# Side-chain swaps in an antibody Fv against a Brevundimonas DUF3297 family protein

The target is a DUF3297 family protein from Brevundimonas.

Target sequence (residues cited without a prefix): MSDTLPDRLSVDPSSPFHDGELLARGIGIRFKGEEKTNVEEYCISEGWVRLALGNRVDRKGKPLTVKLQGPVEAFIKAD

Starting Fv (heavy chain H: and light chain L:, each numbered sequentially): VH: EVKLVESGGGLVKPGGSLKLSCTASGIIISEYPISWVRQIPEKRLEWVASIYENGRTFYPDSVKGRFTISRDNVRNILYLQMSSLRSEDTALYYCARLQYPGYWGQGTLVTVSS VL: DIVMTQAAFSNPVTLGTSASISCRSTKSHYGFSGYIRLYWYLQKPGQSPQLLIYQTSNLASGVPDRFSSSGSGTDFTLRISRVEAEDVGVYYCAQELFGRTTFGGGTKLEIK

Structure prediction before any mutation:
């Protein structure tokens, strides 16, 4: 099985870390041991996630996010 | 005041090519995702291309390989190069900023007919 | 592939009453969760579409607060309280996902 997940992945199509085919498979993220469902970007080696703040957007219409530091695990969702 | 003005539509035979333009003012198109959306009169809207700030492009399977979105950042113009045109490509083609704040042009009509 | 499903017609409504328009997506797992960026557009007769709702529940600039939208997962609803004659047109939902946009088939709002 070749389901190695990248160190960093973003849902933003304008990010160099965007991978739409991989994202379409459904990726689970665990941050500090807890699964998060509002992730916009993660980085495992640097240990952070960017979480969407509800439905809020910035001036350019992109989701407003907060960056949180801590251990990150990424996995392909079984279902 | 934001304006998007499409041009370049017309009558073309199947297998032919056409290049659409969208002249933008009041918005810098290189700073936002901008799209082409088409509509057969009184029918559904269909997205056909987007270009993102970083130049990355996206297409549905129905036009992939036949249509190319591009832009001229100096002149602030969005393009849609269409090739291998088919009768089902006949539609009104809109230039649009689909996301907030939401801007649409008036559309330019492309007719593909023998 | 993602399909956005809407009924082609709403039930005709009396001016001043409420209308609801539904939108359903075929797929609920997106990106890192089931998070969907849903949009609503109105196309009035003879006009280009205009944005009504972005990011599921936010009103676009200039849209009256009698419009609202809610939903999650695969099911979304646009509500119009106190329907006015100017609300006549076709309402499209759309999902933006991984650089791609998929429109629903549109729902025509009719006044009795």
């Amino acid at each position: 099985m070749s389901d190695t997940l990248p160190d960093r992945l973003s849902v933003d199509p304008s990010s160099p870390f965007h991978d739409g085919e991989l994202l379409a498979r459904g990726i689970g993220i665990r941050f500090k041991g807890e699964e998060k469902t509002n992730v916009e970007e993660y980085c495992i080696s640097e240990g952070w996630v960017r979480l969407a703040l509800g439905n809020r957007v910035d001036r350019k219409g992109k989701p407003l996010t907060v960056k949180l530091q801590g251990p990150v695990e990424a996995f392909i969702k079984a279902d | 005041e934001v304006k998007l003005v499409e041009s370049g539509g017309g009558l073309v035979k199947p297998g032919g090519s056409l290049k659409l333009s969208c002249t933008a003012s009041g918005i810098i198109i290189s700073e936002y995702p901008i799209s082409w959306v088409r509509q057969i009169p009184e029918k559904r809207l269909e997205w056909v291309a987007s270009i993102y700030e970083n130049g990355r492009t996206f297409y549905p399977d129905s036009v992939k390989g036949r249509f190319t979105i591009s832009r001229d950042n100096v002149r602030n113009i969005l393009y849609l190069q269409m090739s291998s045109l088919r009768s089902e490509d006949t539609a009104l083609y809109y230039c649009a900023r689909l996301q907030y704040p939401g801007y649409w042009g008036q559309g330019t009509l492309v007719t593909v007919s023998s | 592939d993602i399909v956005m499903t809407q009924a082609a017609f709403s039930n005709p409504v009396t001016l001043g009453t409420s209308a609801s328009i539904s939108c359903r997506s075929t797929k609920s797992h997106y990106g890192f969760s089931g998070y969907i960026r849903l949009y609503w557009y109105l196309q009035k007769p003879g006009q280009s579409p205009q944005l009504l709702i972005y990011q599921t529940s936010n009103l676009a600039s200039g849209v009256p607060d009698r419009f609202s939208s809610s939903g999650s997962g695969t099911d979304f609803t646009l509500r119009i309280s106190r329907v006015e004659a100017e609300d006549v047109g076709v309402y499209y939902c759309a999902q933006e996902l991984f650089g791609r946009t998929t429109f629903g088939g549109g729902t025509k709002l009719e006044i009795k």

Every structure and every effect on binding described here is a computational prediction, not a measurement.

## Variant 1: L:F98L

In the starting design, L:Phe98 of CDR-L3 rests against target His18, Leu23 and Ala24. The swap to leucine is predicted to stabilize the complex, and this variant becomes the current lead. L:Leu98 gives up His18 but keeps Leu23 and Ala24, suggesting that a smaller aliphatic side chain suits this helical patch better than a ring.

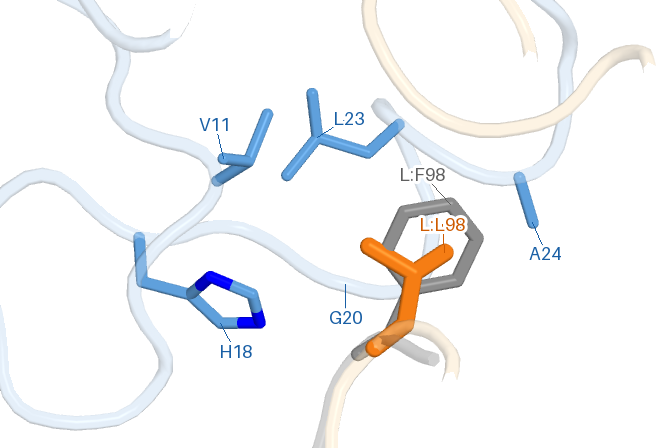
L:F98L near His18, Leu23 and Ala24, with the old side chain in gray, the new one in orange and target residues in blue. The close-ups each come from a single predicted structure, whose polar contacts are dashed; only those that persist from model to model count as bonds in the text.

## Variant 2: L:S33Q

L:Ser33 in CDR-L1 touches Thr37 and hydrogen-bonds to its backbone. Taken alone, L:S33Q is expected to bind about as tightly as the current lead, which stays in place. Glutamine only grazes Thr37 and L:Leu98 loses Ala24, but a new hydrogen bond from L:Tyr35 to Glu40 may compensate.

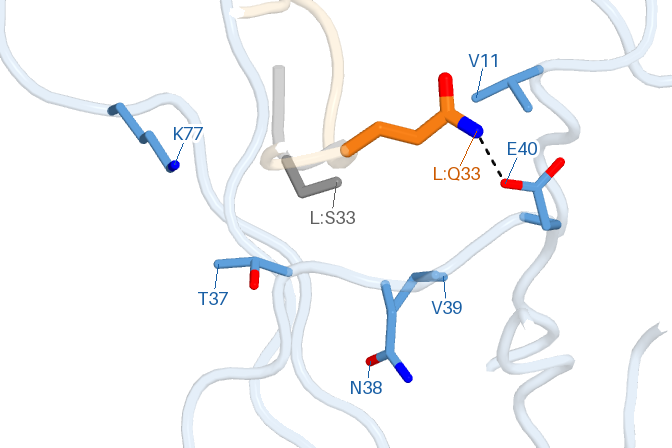
L:S33Q with Thr37, Asn38, Val39 and Glu40.

## Variant 3: H:R56K, L:F32M and L:L98F

H:Arg56 in CDR-H2 hydrogen-bonds to the Pro13 and Ser15 backbone and lies against His18. L:Phe32 in CDR-L1 fills a largely hydrophobic pocket that includes Leu9, Val11, Leu23, Ile27, Ile29, Val39 and Tyr42, while L:Leu98 touches Leu23 and Ala24. The predicted effect on binding, judged against the current lead, is a reduction.

H:Lys56 keeps only the Ser15 bond, and L:Phe98 touches only Leu23. L:Met32 occupies the pocket and adds a backbone hydrogen bond with Val39. The losses at H:56 and L:98 are plausible causes, although this variant cannot separate them.

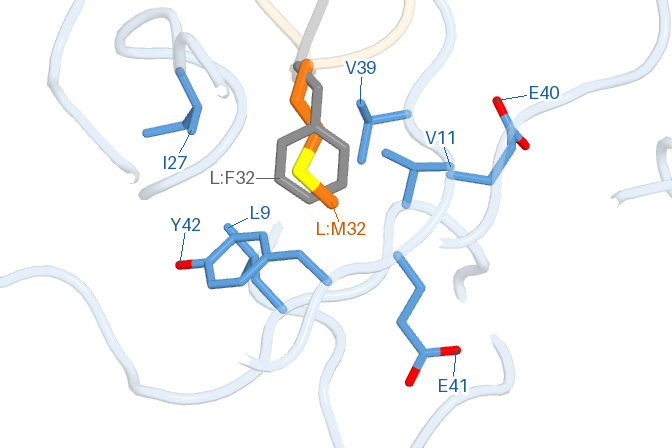
L:F32M among Leu9, Val11, Ile27, Val39 and Tyr42.

## Variant 4: H:Y52N and L:S33R

H:Tyr52 in CDR-H2 leans on Pro13, and L:Ser33 bonds to the Thr37 backbone. The computed consequence for complex formation is a loss. H:Asn52 bonds to the Pro13 backbone, while H:Asn54 and H:Arg56 each lose a backbone bond to that loop. L:Arg33 touches Val11 and forms a salt bridge with Glu40, as L:Arg37 loses its own. The new polar contacts thus seem mostly to displace existing ones.

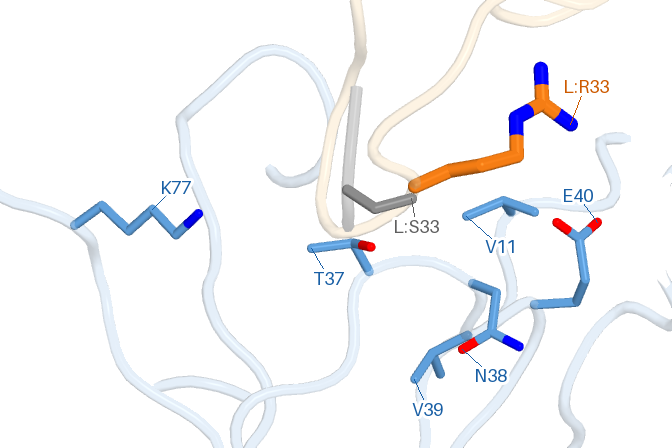
L:S33R with Val11, Thr37 and Glu40.

## Variant 5: H:R56K, L:H29V and L:F32M

H:Arg56 engages Pro13, Ser15 and His18, L:His29 in CDR-L1 brushes Gly26, and L:Phe32 sits in the pocket. Together, the swaps leave the modelled stability of the complex about unchanged, and none is kept.

H:Lys56 bonds only to Pro13, L:Val29 has no lasting contact, and L:Met32 makes backbone bonds with Ile27 and Val39. Gains around the pocket may offset losses in CDR-H2. Variant 3 shares two of these swaps and fares worse, consistent with a cost from its L:Phe98.

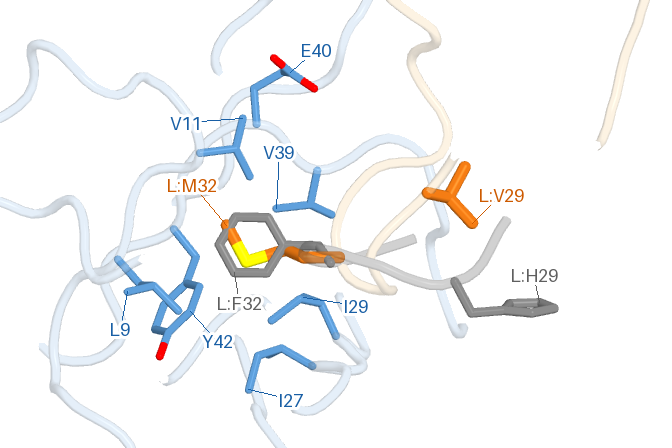
L:F32M and L:H29V with Leu9, Ile27, Ile29 and Val39.

## Variant 6: L:G31V and L:L98F

L:Gly31 in CDR-L1 forms backbone hydrogen bonds with Leu23 and Ile27, and L:Leu98 contacts Leu23 and Ala24. The double variant is expected to bind less tightly than the current lead. L:Val31 loses both bonds and only skims Ile27, perhaps because a branched side chain prevents the close approach that glycine allows. L:Phe98 regains His18, but it reverses the favorable swap of variant 1 and may share the cost.

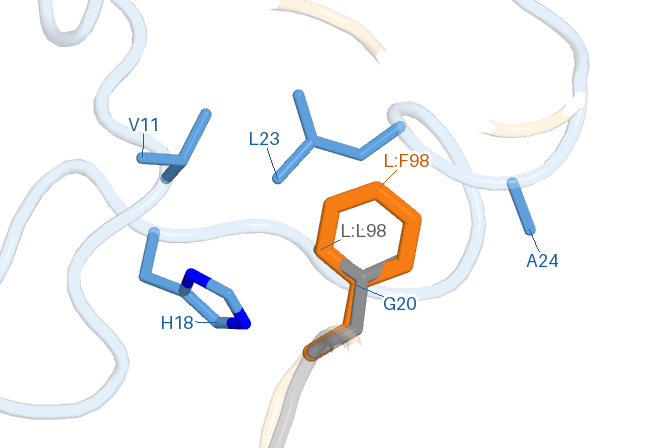
L:L98F with Val11, His18, Leu23 and Ala24.

## Variant 7: L:F32M and L:Y35Q

L:Phe32 occupies the pocket, whereas L:Tyr35, also in CDR-L1, makes only glancing contact with Thr37 and Glu40. The predicted effect on binding is an improvement, and both swaps enter the current lead.

L:Met32 retains most pocket contacts and pairs its backbone with Ile27 and Val39. L:Gln35 bonds to the Gly54 backbone and touches Pro63, and L:Ser33 gains a bond to Glu40. Flexible methionine may let the loop settle against the target backbone while glutamine finds a polar partner, but neither swap is tested alone.

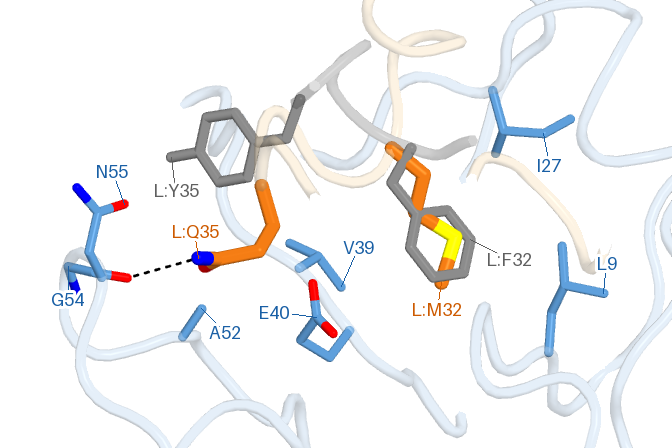
L:F32M and L:Y35Q with Ile27, Val39, Glu40 and Gly54.

## Variant 8: L:Y30R and L:L98F

L:Tyr30 in CDR-L1 covers Ala24 and shares a backbone bond with Ile27, while L:Leu98 meets Leu23 and Ala24. For complex formation, the pair brings a predicted loss. L:Arg30 has no stable hold on the target, whereas L:Phe98 touches the same residues as leucine. Losing the tyrosine contacts may matter, though the returning phenylalanine could also account for the result.

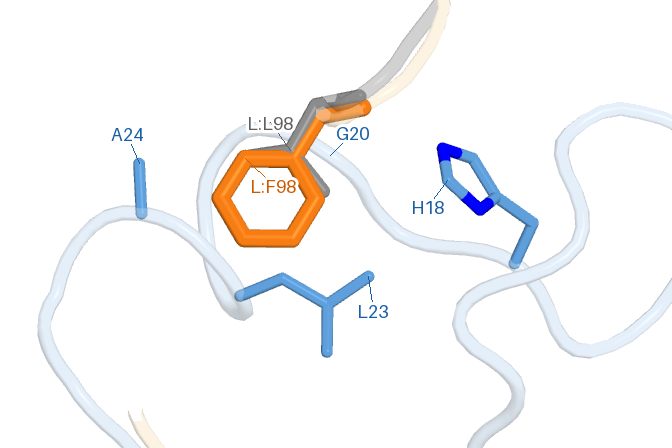
L:L98F with His18, Gly20, Leu23 and Ala24.

## Variant 9: H:E31K and L:G99R

H:Glu31 in CDR-H1 just reaches Lys60, and L:Gly99 in CDR-L3 grazes Pro13. These swaps are predicted to destabilize the complex severely. H:Lys31 makes no lasting contact, L:Arg99 presses against Pro13 and His18, and H:Arg56 loses its Ser15 bond. The added arginine may crowd H:Arg56, and a positive charge near Lys60 may be repelled.

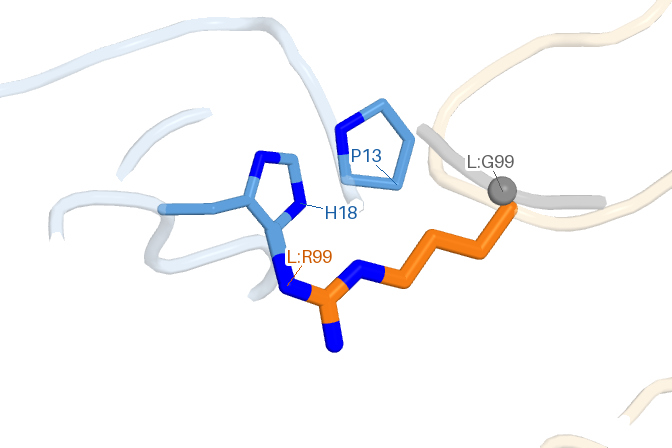
L:G99R with Pro13 and His18.

## Variant 10: L:Y54W

The framework residue L:Tyr54 lies against Val57. Taken alone, L:Y54W is expected to bind far less tightly than the current lead. Tryptophan still meets Val57, but L:Gln55 loses contact with target Asn55, and L:Asn58 loses its bond to that residue's backbone. The larger ring probably pushes this target loop away from CDR-L2.

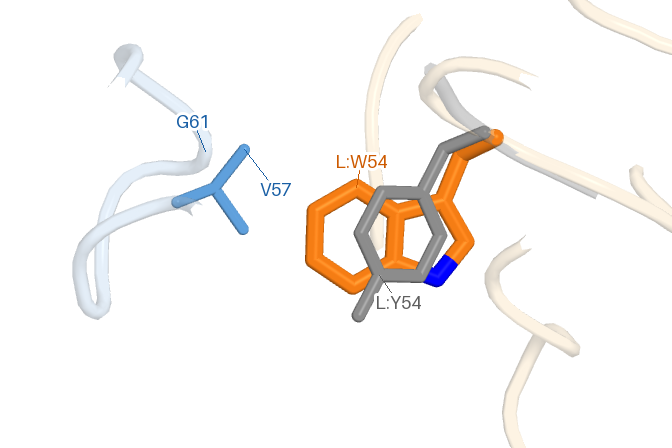
L:Y54W with Val57 and Gly61.

## Variant 11: H:F58T and L:L98T

H:Phe58 in CDR-H2 rests on Pro13, and L:Leu98 on Leu23 and Ala24. Judged against the current lead, the computed effect on binding is a reduction. H:Thr58 no longer holds Pro13, and L:Thr98 trades Ala24 for Gly20. Elsewhere, H:Arg56 leans on Pro13 and L:Gly31 gains backbone bonds, while L:Ser33 loses Glu40. Threonine may be too small and polar for one or both sites.

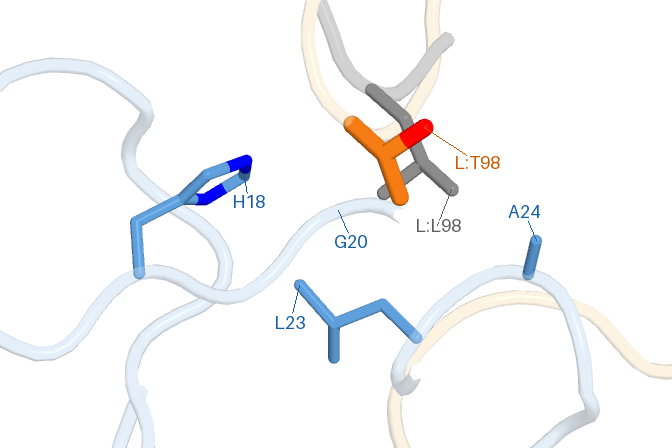
L:L98T with Gly20, Leu23 and Ala24.

## Variant 12: H:E53F, L:Y30D and L:Y54Q

H:Glu53 in CDR-H2 touches Ser14 and forms a salt bridge with Lys62. L:Tyr30 engages Ala24 and Ile27, and L:Tyr54 covers Val57. The modelled consequence for complex formation is a large loss.

H:Phe53 keeps Ser14 but cannot form the salt bridge, and L:Asp30 only brushes Lys77. L:Gln54 leaves Val57, and L:Ser57 loses its bond to Asn55. Separate parts of the interface lose contacts at once, so the cost cannot be assigned to one swap.

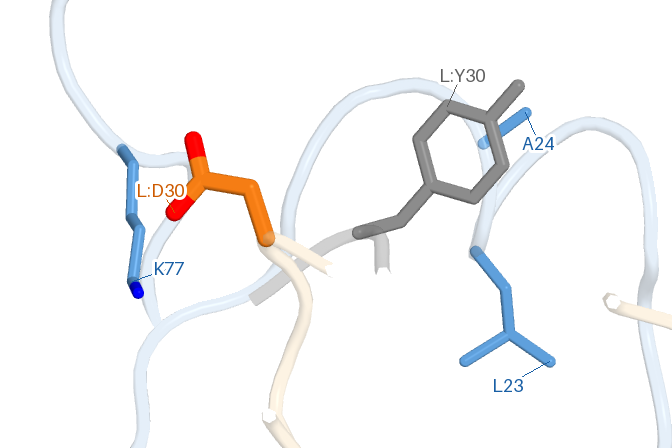
L:Y30D with Leu23, Ala24 and Lys77.

## Variant 13: H:R56K and L:L98F

H:Arg56 spans the Pro13 and Ser15 backbone and touches His18, while L:Leu98 sits on Leu23 and Ala24. The predicted outcome is a strongly destabilized complex. L:Phe98 keeps leucine's partners, but H:Lys56 retains only Ser15. Lysine preserves the charge, so any cost at this position probably reflects the loss of arginine's flat guanidinium group, which can bridge separate carbonyls.

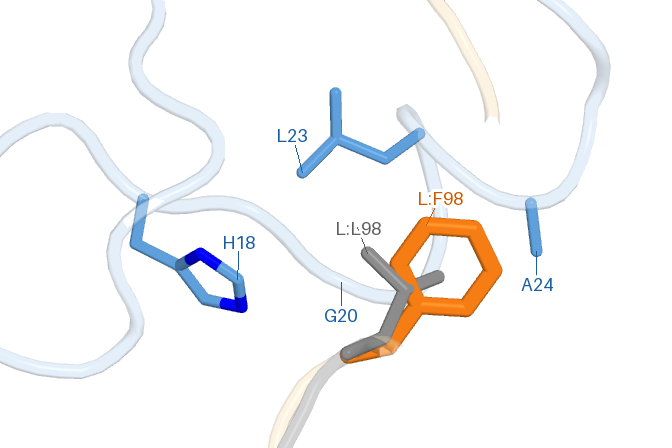
L:L98F beside His18, Gly20, Leu23 and Ala24.

## Variant 14: H:R56E

Here only H:Arg56, the partner of Pro13, Ser15 and His18, is replaced. The variant is expected to bind much less tightly than the current lead. Glutamate loses both hydrogen bonds and the His18 contact, and scarcely reaches Pro13. A carboxylate cannot donate hydrogen bonds to backbone carbonyls, which likely explains the drop.

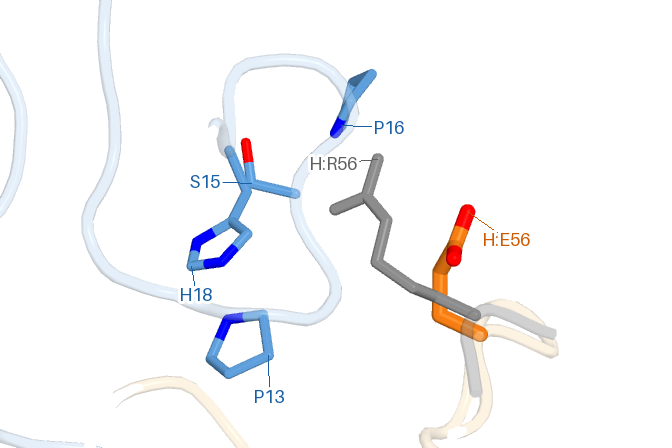
H:R56E with Pro13, Ser15, Pro16 and His18.

## Variant 15: L:L98F

L:Leu98, which contacts Leu23 and Ala24, reverts to phenylalanine with no accompanying swap. The predicted effect on binding is a reduction. The ring touches Val11 and Leu23 but not Ala24. Its contacts vary between variants, so a poorer overall fit is likelier than any one missing contact. The drop is smaller than in variant 13, implying that H:R56K adds its own cost there.

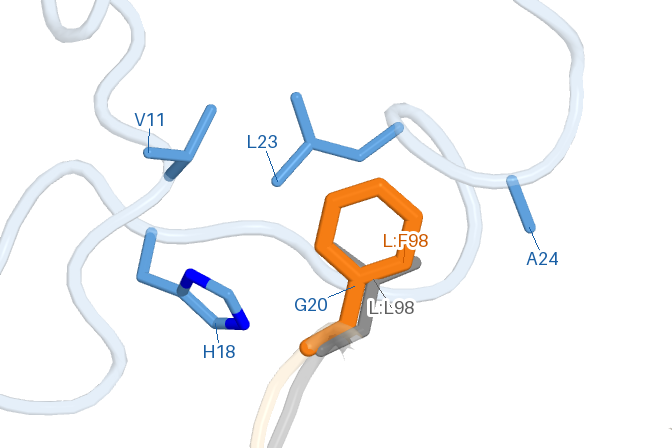
L:L98F beside Val11, Leu23 and Ala24.

## Variant 16: H:I34M, L:G34D and L:I36V

L:Gly34 in CDR-L1 shares a backbone hydrogen bond with Thr37. Neither H:Ile34 in CDR-H1 nor L:Ile36 in CDR-L1 has a lasting target contact. The computed consequence for complex formation is a gain, and all three swaps join the current lead.

L:Asp34 keeps the backbone bond, adds another hydrogen bond to Thr37 and nestles against it. L:Gln35 exchanges its Gly54 bond for contact with Ala52. The aspartate offers the most direct explanation, but H:Met34 and L:Val36, still away from the target, may help by shaping their loops.

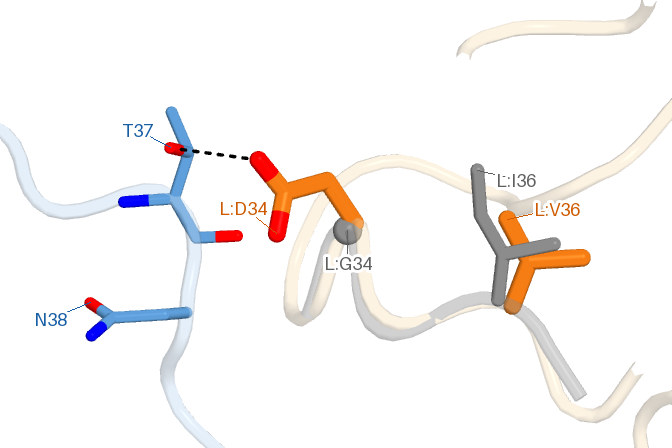
L:G34D and L:I36V with Thr37 and Asn38.

## Combined swaps: H:I34M, L:F32M, L:G34D, L:Y35Q, L:I36V and L:F98L

The best design overall is variant 16, which also carries the swaps of variants 1 and 7. It is predicted to bind far better than the starting Fv, and its interface is modelled with confidence.

Final Fv: VH: EVKLVESGGGLVKPGGSLKLSCTASGIIISEYPMSWVRQIPEKRLEWVASIYENGRTFYPDSVKGRFTISRDNVRNILYLQMSSLRSEDTALYYCARLQYPGYWGQGTLVTVSS VL: DIVMTQAAFSNPVTLGTSASISCRSTKSHYGMSDQVRLYWYLQKPGQSPQLLIYQTSNLASGVPDRFSSSGSGTDFTLRISRVEAEDVGVYYCAQELLGRTTFGGGTKLEIK

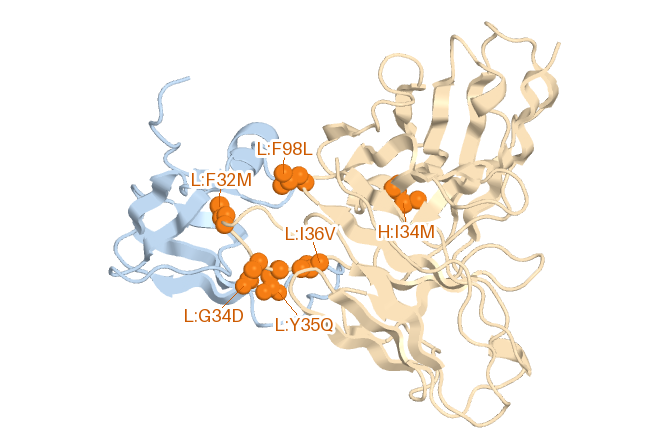
The whole final complex, with the target in pale blue, the binder in pale orange and side chains that differ from the start as orange spheres.

## What the predictions favor for this target

In CDR-L1, the predictions favor a hydrophobic side chain at L:32 in the pocket around Leu9, Ile27 and Val39, with backbone pairing at its rim. Methionine there does well alongside glutamine at L:35. Aspartate at L:34 appears to suit Thr37, although it is tested only with other swaps. On the Leu23 and Ala24 helix, leucine at L:98 is preferred to phenylalanine in swaps made in both directions.

The target loop from Pro13 to His18 favors hydrogen-bond donors, most clearly arginine at H:56, where glutamate is very costly and lysine seems an incomplete substitute. At Val57, tyrosine at L:54 is strongly preferred to the bulkier tryptophan and preserves the CDR-L2 contacts with Asn55.

Evidence from combined swaps is less certain. It supports keeping aromatic rings at H:52, H:58 and L:30, glycine at L:31, and glutamate at H:53 opposite Lys62. It also argues against adding large, positively charged side chains at H:31, L:33 or L:99.